# Fitting a helical minibinder to a Lactococcus prophage protein

The site on this Lactococcus prophage protein posed a problem of mixed chemistry. Aromatic and aliphatic side chains lay among charged residues and exposed backbone, so a binder had to cover greasy surface without leaving polar groups stranded.

Target sequence: MSFDSYASWLDQLKTIGLSDIIFRVESEIKEDALYIEINDTQRIRSDNDYMIIGYTYQVRLYVTKSNSPFIEKVSEMLTEGLAEGKWDEKNQMYVYSGMISIAGKYET

Starting binder, 78 residues: SEKEAEKIIKKLKKGLKELEDIAKDGKGPKAIEDAFNTINRLQDIYDDNYDKMFDKKDEAKDLLEEAYKALNEVVKKN

A model of the two together, with the target as the first chain:
């Protein structure tokens, strides 16, 4: 799945009901949360300039239980779903990783 | 060059200010779109120039981190 605006993406993310949605900054994760950081910029070269057509984000879902309903809800929003979960000793949570693409705007 | 690295720092500082203003005063879907467009531009500037920053790499990294803090505020408020 992909989205053509950040506002629509964020609206959908907020309907999941996670305690927190975190973009990149170091944060202590204590409750079910989604951690998001940019993975790559999708570009088309045009003449001497780059045309940015979108961004790919890596997402990490942190949950306290391996049977959390958030796993399926987040997985349905991602391009290829969530990868196999891992136990994160630092945060004492299960972590599931995936990726999503958001269509970018030309020239901002 | 060192002059180019200083220009990049100025671009990052300008973008950070814009994002902080959005976090303070922005509302609704436009604020969200403007904030993400701004942070993505800053990320691109940072990534494209990282190897050319010389002794300003840490300053650039810190500016980008502050920009993400502002982005998270926009997300939380909207």
């Amino acid at each position: 799945m992909s989205f053509d605006s950040y506002a629509s993406w964020l609206d959908q993310l907020k309907t999941i009901g996670l305690s927190d949605i975190i973009f990149r900054v170091e944060s202590e994760i204590k409750e079910d949360a989604l951690y998001i950081e940019i993975n790559d910029t999708q570009r088309i070269r045009s003449d001497n300039d780059y045309m940015i057509i979108g961004y790919t984000y890596q997402v990490r879902l942190y949950v306290t239980k391996s049977n959390s309903p958030f796993i399926e809800k987040v997985s349905e929003m991602l391009t290829e779903g969530l990868a196999e979960g891992k136990w994160d000793e630092k945060n004492q949570m299960y972590v599931y990783s995936g990726m999503i693409s958001i269509a970018g705007k030309y020239e901002t | 060059s060192e002059k180019e690295a200083e220009k990049i720092i100025k671009k990052l500082k300008k973008g950070l200010k814009e994002l902080e203003d959005i976090a303070k005063d922005g509302k609704g879907p436009k604020a969200i779109e403007d904030a993400f467009n701004t942070i993505n531009r800053l990320q691109d500037i940072y990534d494209d120039n990282y190897d050319k920053m010389f002794d300003k790499k840490d300053e650039a990294k810190d500016l980008l981190e502050e920009a993400y803090k502002a982005l998270n505020e926009v997300v939380k408020k909207n």

The binder faced the target with its second and third helices. Every structure and outcome here came from computational prediction, and nothing was measured. Each candidate was compared with the parent sequence, meaning the best design up to that point.

## The strands around target Phe23 and Arg43

The first candidate was N72I. Binder Asn72, on helix 3, had rested against target Phe23 and hydrogen-bonded to its backbone. The substitution was computed to be strongly unfavorable. The model could not place the binder with confidence, so no new contacts could be read. Isoleucine cannot hydrogen-bond through its side chain, and the target backbone probably needed the partner that the amide had supplied.

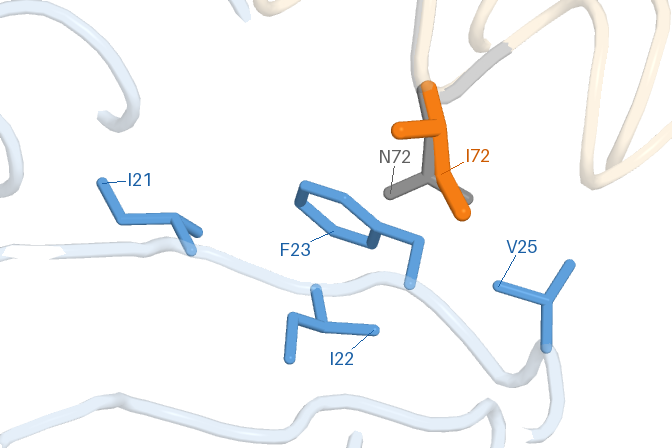
N72I laid onto the parent's pose near target Ile21, Ile22, Phe23 and Val25, with the old side chain gray, the new one orange and target residues blue. Throughout, dashed lines are the polar contacts of just the one model drawn; the description keeps to bonds found in a majority of the models.

D48N removed the charge from binder Asp48, a helix 2 residue that only grazed target Arg43. Predicted binding was essentially unchanged, and the parent stayed. Asn48 made no persistent contact, suggesting that this charge had contributed little.

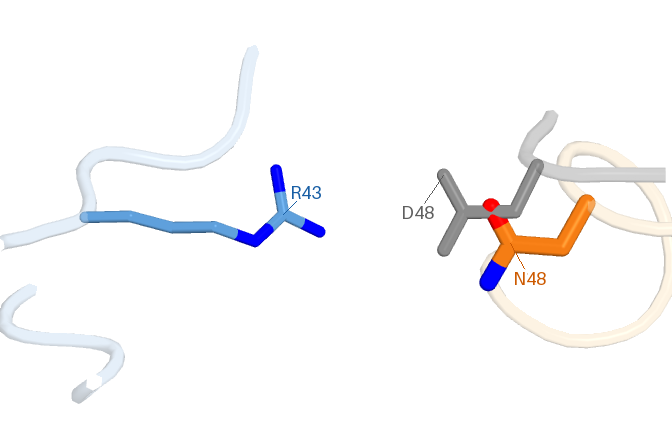
D48N beside target Arg43.

One turn away, D44V replaced an aspartate that hydrogen-bonded to target Thr41 and Tyr55 and formed a salt bridge with Arg43. The modelled interface improved, and this became the parent sequence. Val44 only brushed those three residues and target Ile52. Burying a carboxylate means stripping away its water, and the aspartate's bonds may not have repaid that cost.

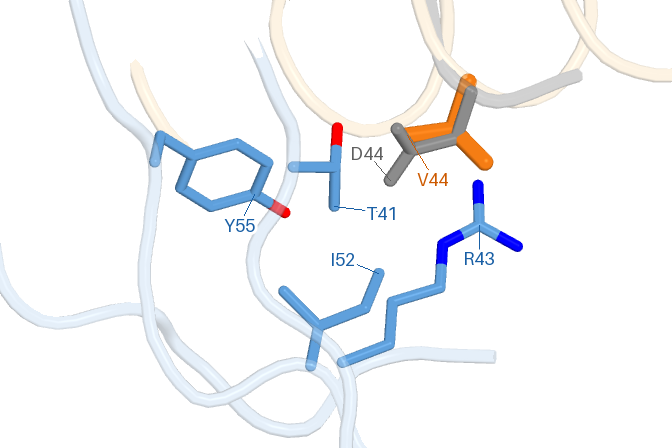
D44V among target Thr41, Arg43, Ile52 and Tyr55.

## The hydrophobic patch at target Tyr6, Leu10 and Phe23

I32V/E73K paired two substitutions. Binder Ile32 had packed against target Tyr6, Ala7 and Leu10, while Glu73 had no lasting contact. The candidate was a better predicted binder, and both changes were carried forward. Val32 kept the same three partners, and Lys73 still stayed clear of the target. Binder Glu33 gained a hydrogen bond to target Ser5, while binder Asn78 lost its backbone bond to target Lys14. These shifts did not clearly explain the gain, and neither substitution could be credited alone.

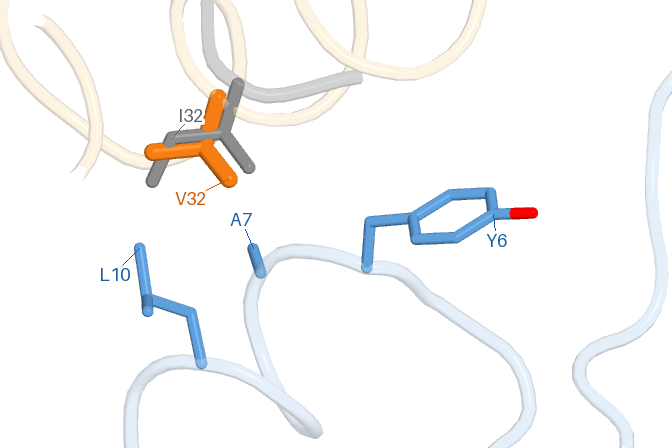
I32V against target Tyr6, Ala7 and Leu10.

Next came L71V/N78Q. Binder Leu71 had leaned on target Phe23, and the terminal Asn78 had lightly touched target Leu10 and Lys14. The result was a large predicted loss. Gln78 reached Leu10, but Val71 fell out of contact, binder Tyr68 left Phe23, and the bond from binder Glu33 to target Ser5 disappeared. Thinner packing around Phe23 was a plausible cause, although the two changes were not tested separately.

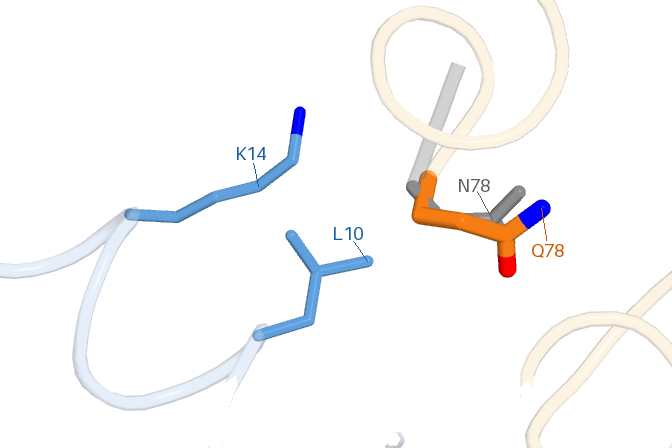
N78Q near target Leu10 and Lys14.

N40Y put a ring in place of binder Asn40, which hydrogen-bonded to target Tyr6 and Tyr57 and lay against Tyr55. The modelled interface deteriorated sharply. Tyr40 packed against target Ile38, Tyr55 and Tyr106 but made neither hydrogen bond. Among other shifts, binder Phe36 reached target Trp9, while binder Val44 lost target Ile52. Extra packing apparently could not replace a compact amide that suited two tyrosine hydroxyls.

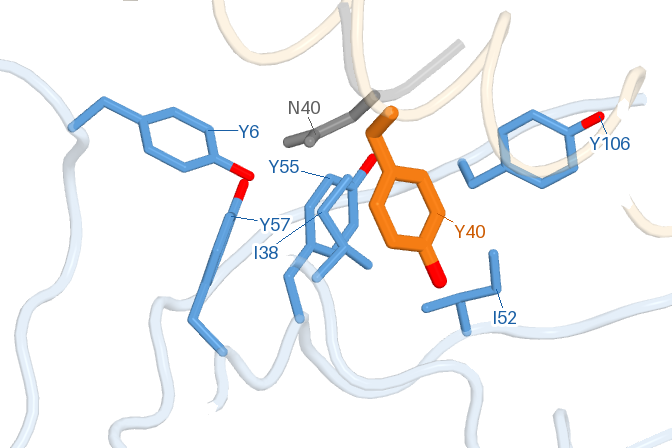
N40Y amid target Tyr6, Ile38, Ile52, Tyr55, Tyr57 and Tyr106.

## The start of the target's first helix

E33A trimmed binder Glu33, which had lain across target Ser5, Tyr6 and Ala7, hydrogen-bonding to the serine and to the backbone of the other two. This candidate was a much poorer predicted binder. Ala33 had no steady partner, probably because a methyl group was too short to engage this end of the helix at all.

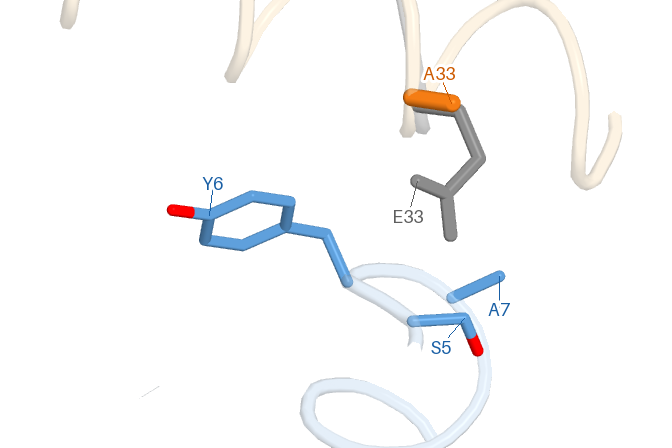
E33A opposite target Ser5, Tyr6 and Ala7.

E33D shortened the same glutamate by one carbon. The prediction hardly moved, so Glu33 was retained. Asp33 kept both backbone hydrogen bonds, though the Ser5 contact went and binder Val32 slipped off target Tyr6. Free backbone NH groups at the start of a helix welcome a carboxylate, and either length seemed able to serve them.

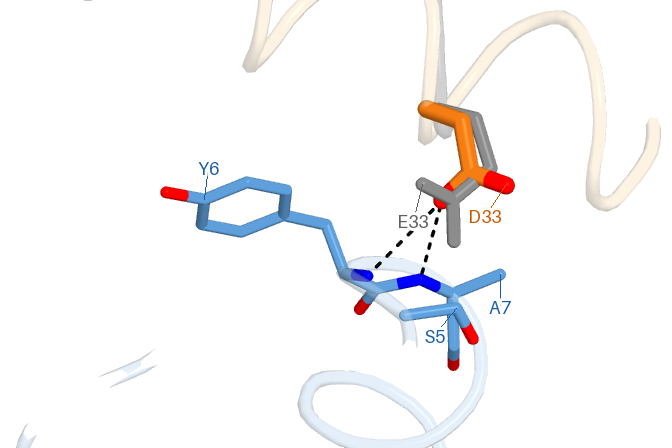
E33D at target Ser5, Tyr6 and Ala7.

## The contacts along the target's strands

V44A cut back binder Val44, which in the current parent packed against target Ile52. The change was computed to be highly unfavorable. Ala44 only skimmed target Arg43 and Ile52, although binder Asn37 picked up target Lys105. Together with the aspartate result, this suggested a need for a nonpolar side chain large enough to fill the space.

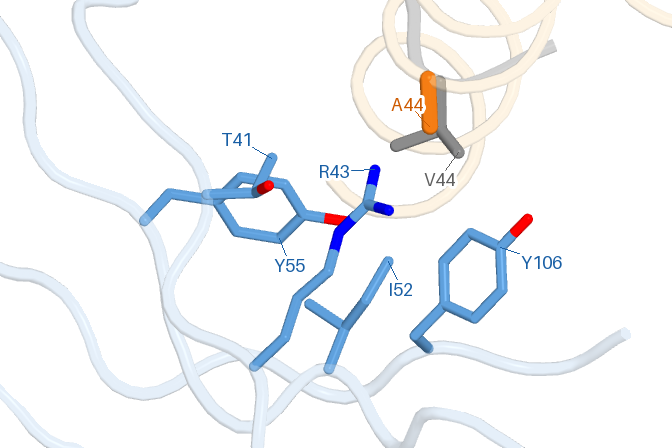
V44A with target Thr41, Arg43, Ile52, Tyr55 and Tyr106.

N72D gave a negative charge to binder Asn72, the hydrogen-bond partner of the target's Phe23 backbone. A large predicted loss followed. Asp72 touched target Val25 and no longer engaged Phe23. Aspartate has nearly the shape of asparagine but, like isoleucine, lacks a side-chain donor, so the amide NH2 was probably what mattered.

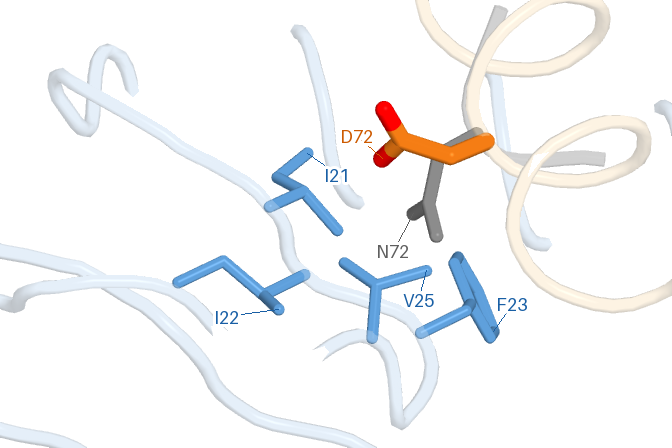
N72D beside target Ile21, Ile22, Phe23 and Val25.

L64Y enlarged binder Leu64, a helix 3 residue in marginal contact with target Arg24. The candidate was a far poorer predicted binder. Tyr64 did pack against Arg24, so the contacts left the loss unexplained.

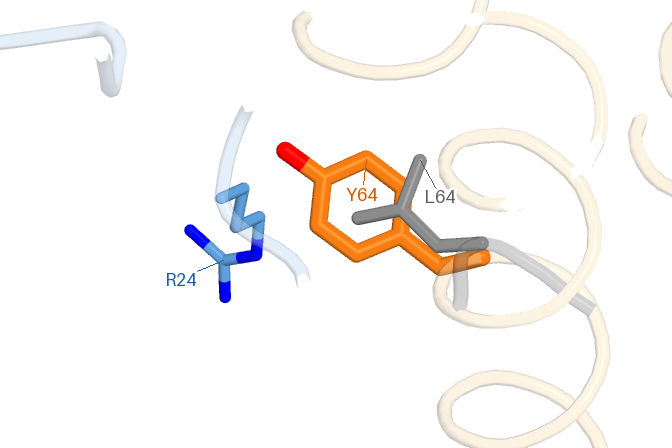
L64Y next to target Arg24.

## The aromatic contact with target Tyr6 and Phe23

F36Y added a hydroxyl to binder Phe36, whose ring packed against target Tyr6 and Phe23. The modelled interface deteriorated badly. Tyr36 kept both partners, so the likely trouble was the hydroxyl itself, crowded or left without a hydrogen bond in nonpolar surroundings.

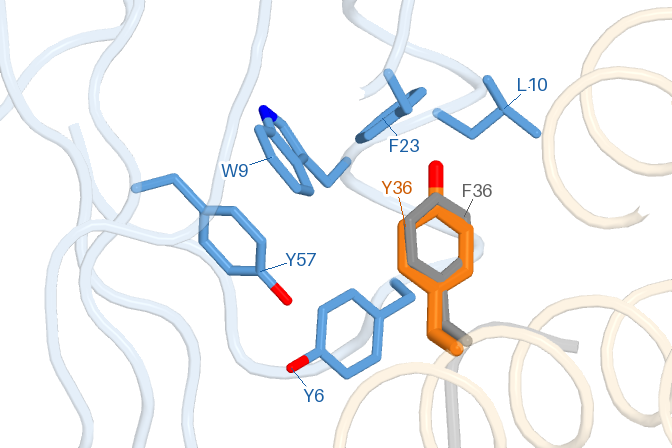
F36Y among target Tyr6, Trp9, Leu10, Phe23 and Tyr57.

## The rim of the site

E65M replaced binder Glu65, which had made only glancing contact with target Val25 and Glu26. This brought a predicted gain, and Met65 joined the parent sequence. The methionine lay against target Arg24. Its flexible, nonpolar chain may have suited the arginine's aliphatic stem, and removing an acid near Glu26 may also have eased repulsion.

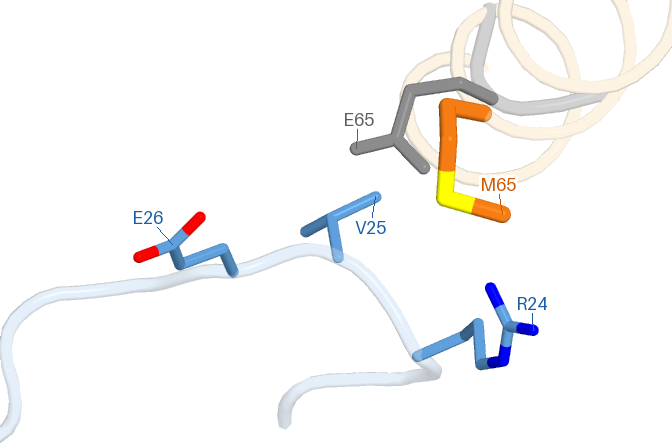
E65M by target Arg24, Val25 and Glu26.

E33L/K69R altered both binding helices. Binder Glu33 had covered target Ser5, Tyr6 and Ala7 and bonded to the backbone there, while binder Lys69 had rested on target Val25. The pair was computed to be roughly neutral and was not kept. Leu33 packed against Ala7, and Arg69 just grazed Val25. Binder Phe36 gained target Ala7, Leu10 and Tyr57, whereas binder Val32 lost Tyr6 and Leu10, and binder Asn40 lost its bond to Tyr6. Repacking may have offset the missing hydrogen bonds, so a carboxylate at position 33 was not indispensable, at least alongside Arg69.

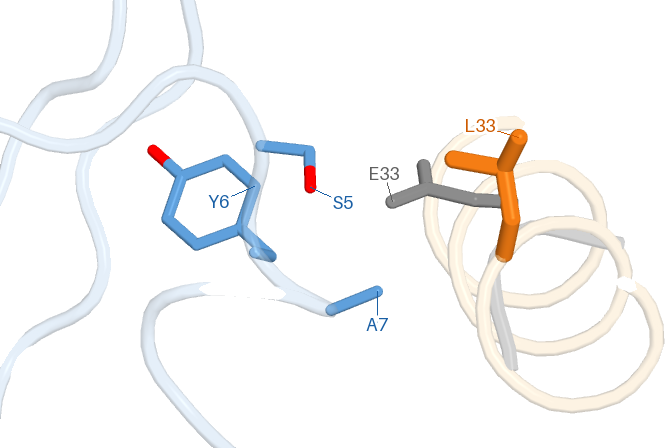
E33L facing target Ser5, Tyr6 and Ala7.

R41M exchanged binder Arg41, which lay against target Glu107, for an uncharged chain. The modelled interface was neither better nor worse, and the arginine stayed. Met41 found no regular partner, implying that this peripheral contact mattered little.

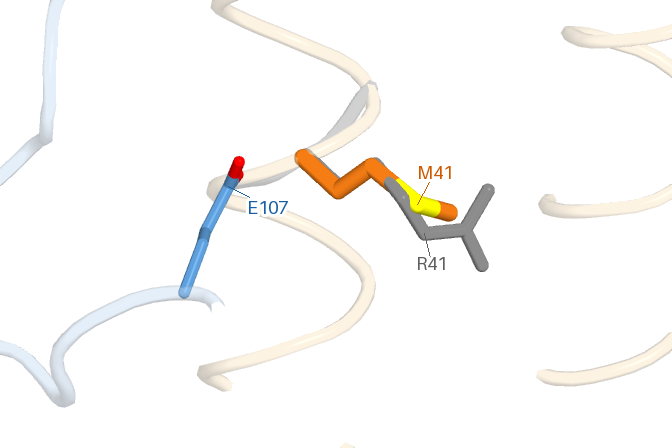
R41M near target Glu107.

## The binder's end of helix 3

V75Y enlarged binder Val75, which packed against target Leu10 and Phe23 and hydrogen-bonded through its backbone to target Lys14. The substitution was computed to be very unfavorable. Tyr75 retained Leu10 and Phe23 and reached target Ile21, but the Lys14 bond passed to binder Asn78, and binder Tyr68 came off Phe23. The bulky ring may have levered helix 3 out of position.

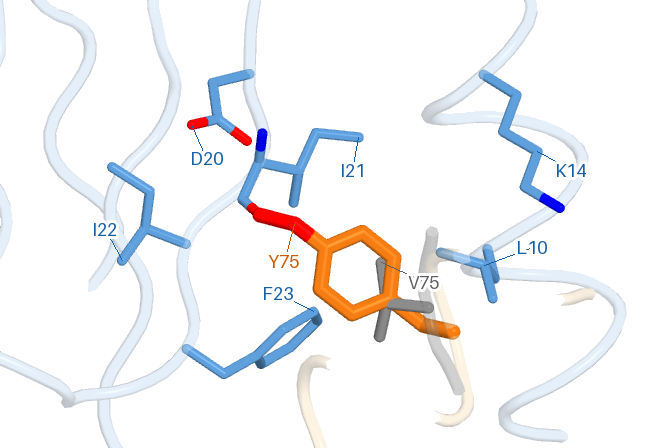
V75Y with target Leu10, Lys14, Asp20, Ile21, Ile22 and Phe23.

## What this target wants from a binder

The best design carried I32V/D44V/E65M/E73K. It was a far better predicted binder than the start, with a confidently modelled interface.

Final sequence: SEKEAEKIIKKLKKGLKELEDIAKDGKGPKAVEDAFNTINRLQVIYDDNYDKMFDKKDEAKDLLMEAYKALNKVVKKN

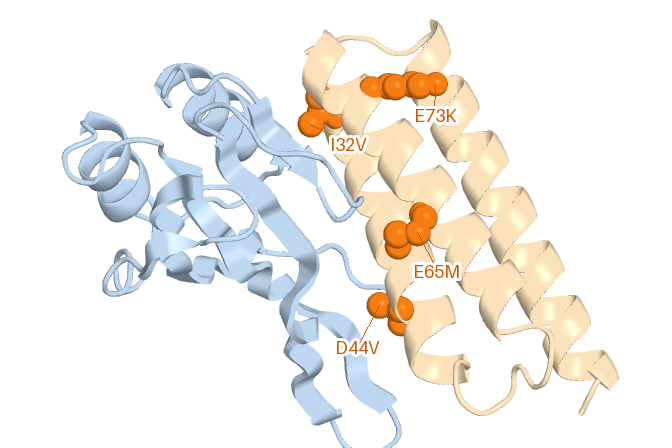
The final complex, with the target pale blue, the binder pale orange and the side chains that differ from the start shown as orange spheres.

The predictions favored a closely fitted nonpolar core over target Tyr6, Leu10 and Phe23, formed by binder Val32, Phe36, Tyr68, Leu71 and Val75. They also favored two binder amides, Asn40 for the hydroxyls of target Tyr6 and Tyr57, and Asn72 for the backbone of target Phe23. Binder position 33 accepted glutamate or aspartate, and leucine in a paired change, but not alanine. Moderately sized nonpolar chains were preferred to acids at binder positions 44 and 65, with valine against target Ile52 and methionine against target Arg24. The charges at binder positions 41 and 48 appeared dispensable.

The changes to avoid, on these predictions, were tyrosine at binder positions 36, 40, 64 or 75, loss of the side-chain donor at 72, and shrinking the side chain at 44 or, less certainly, 71. Added contacts did not offset a poor fit or a missing hydrogen bond at the center of the modelled site.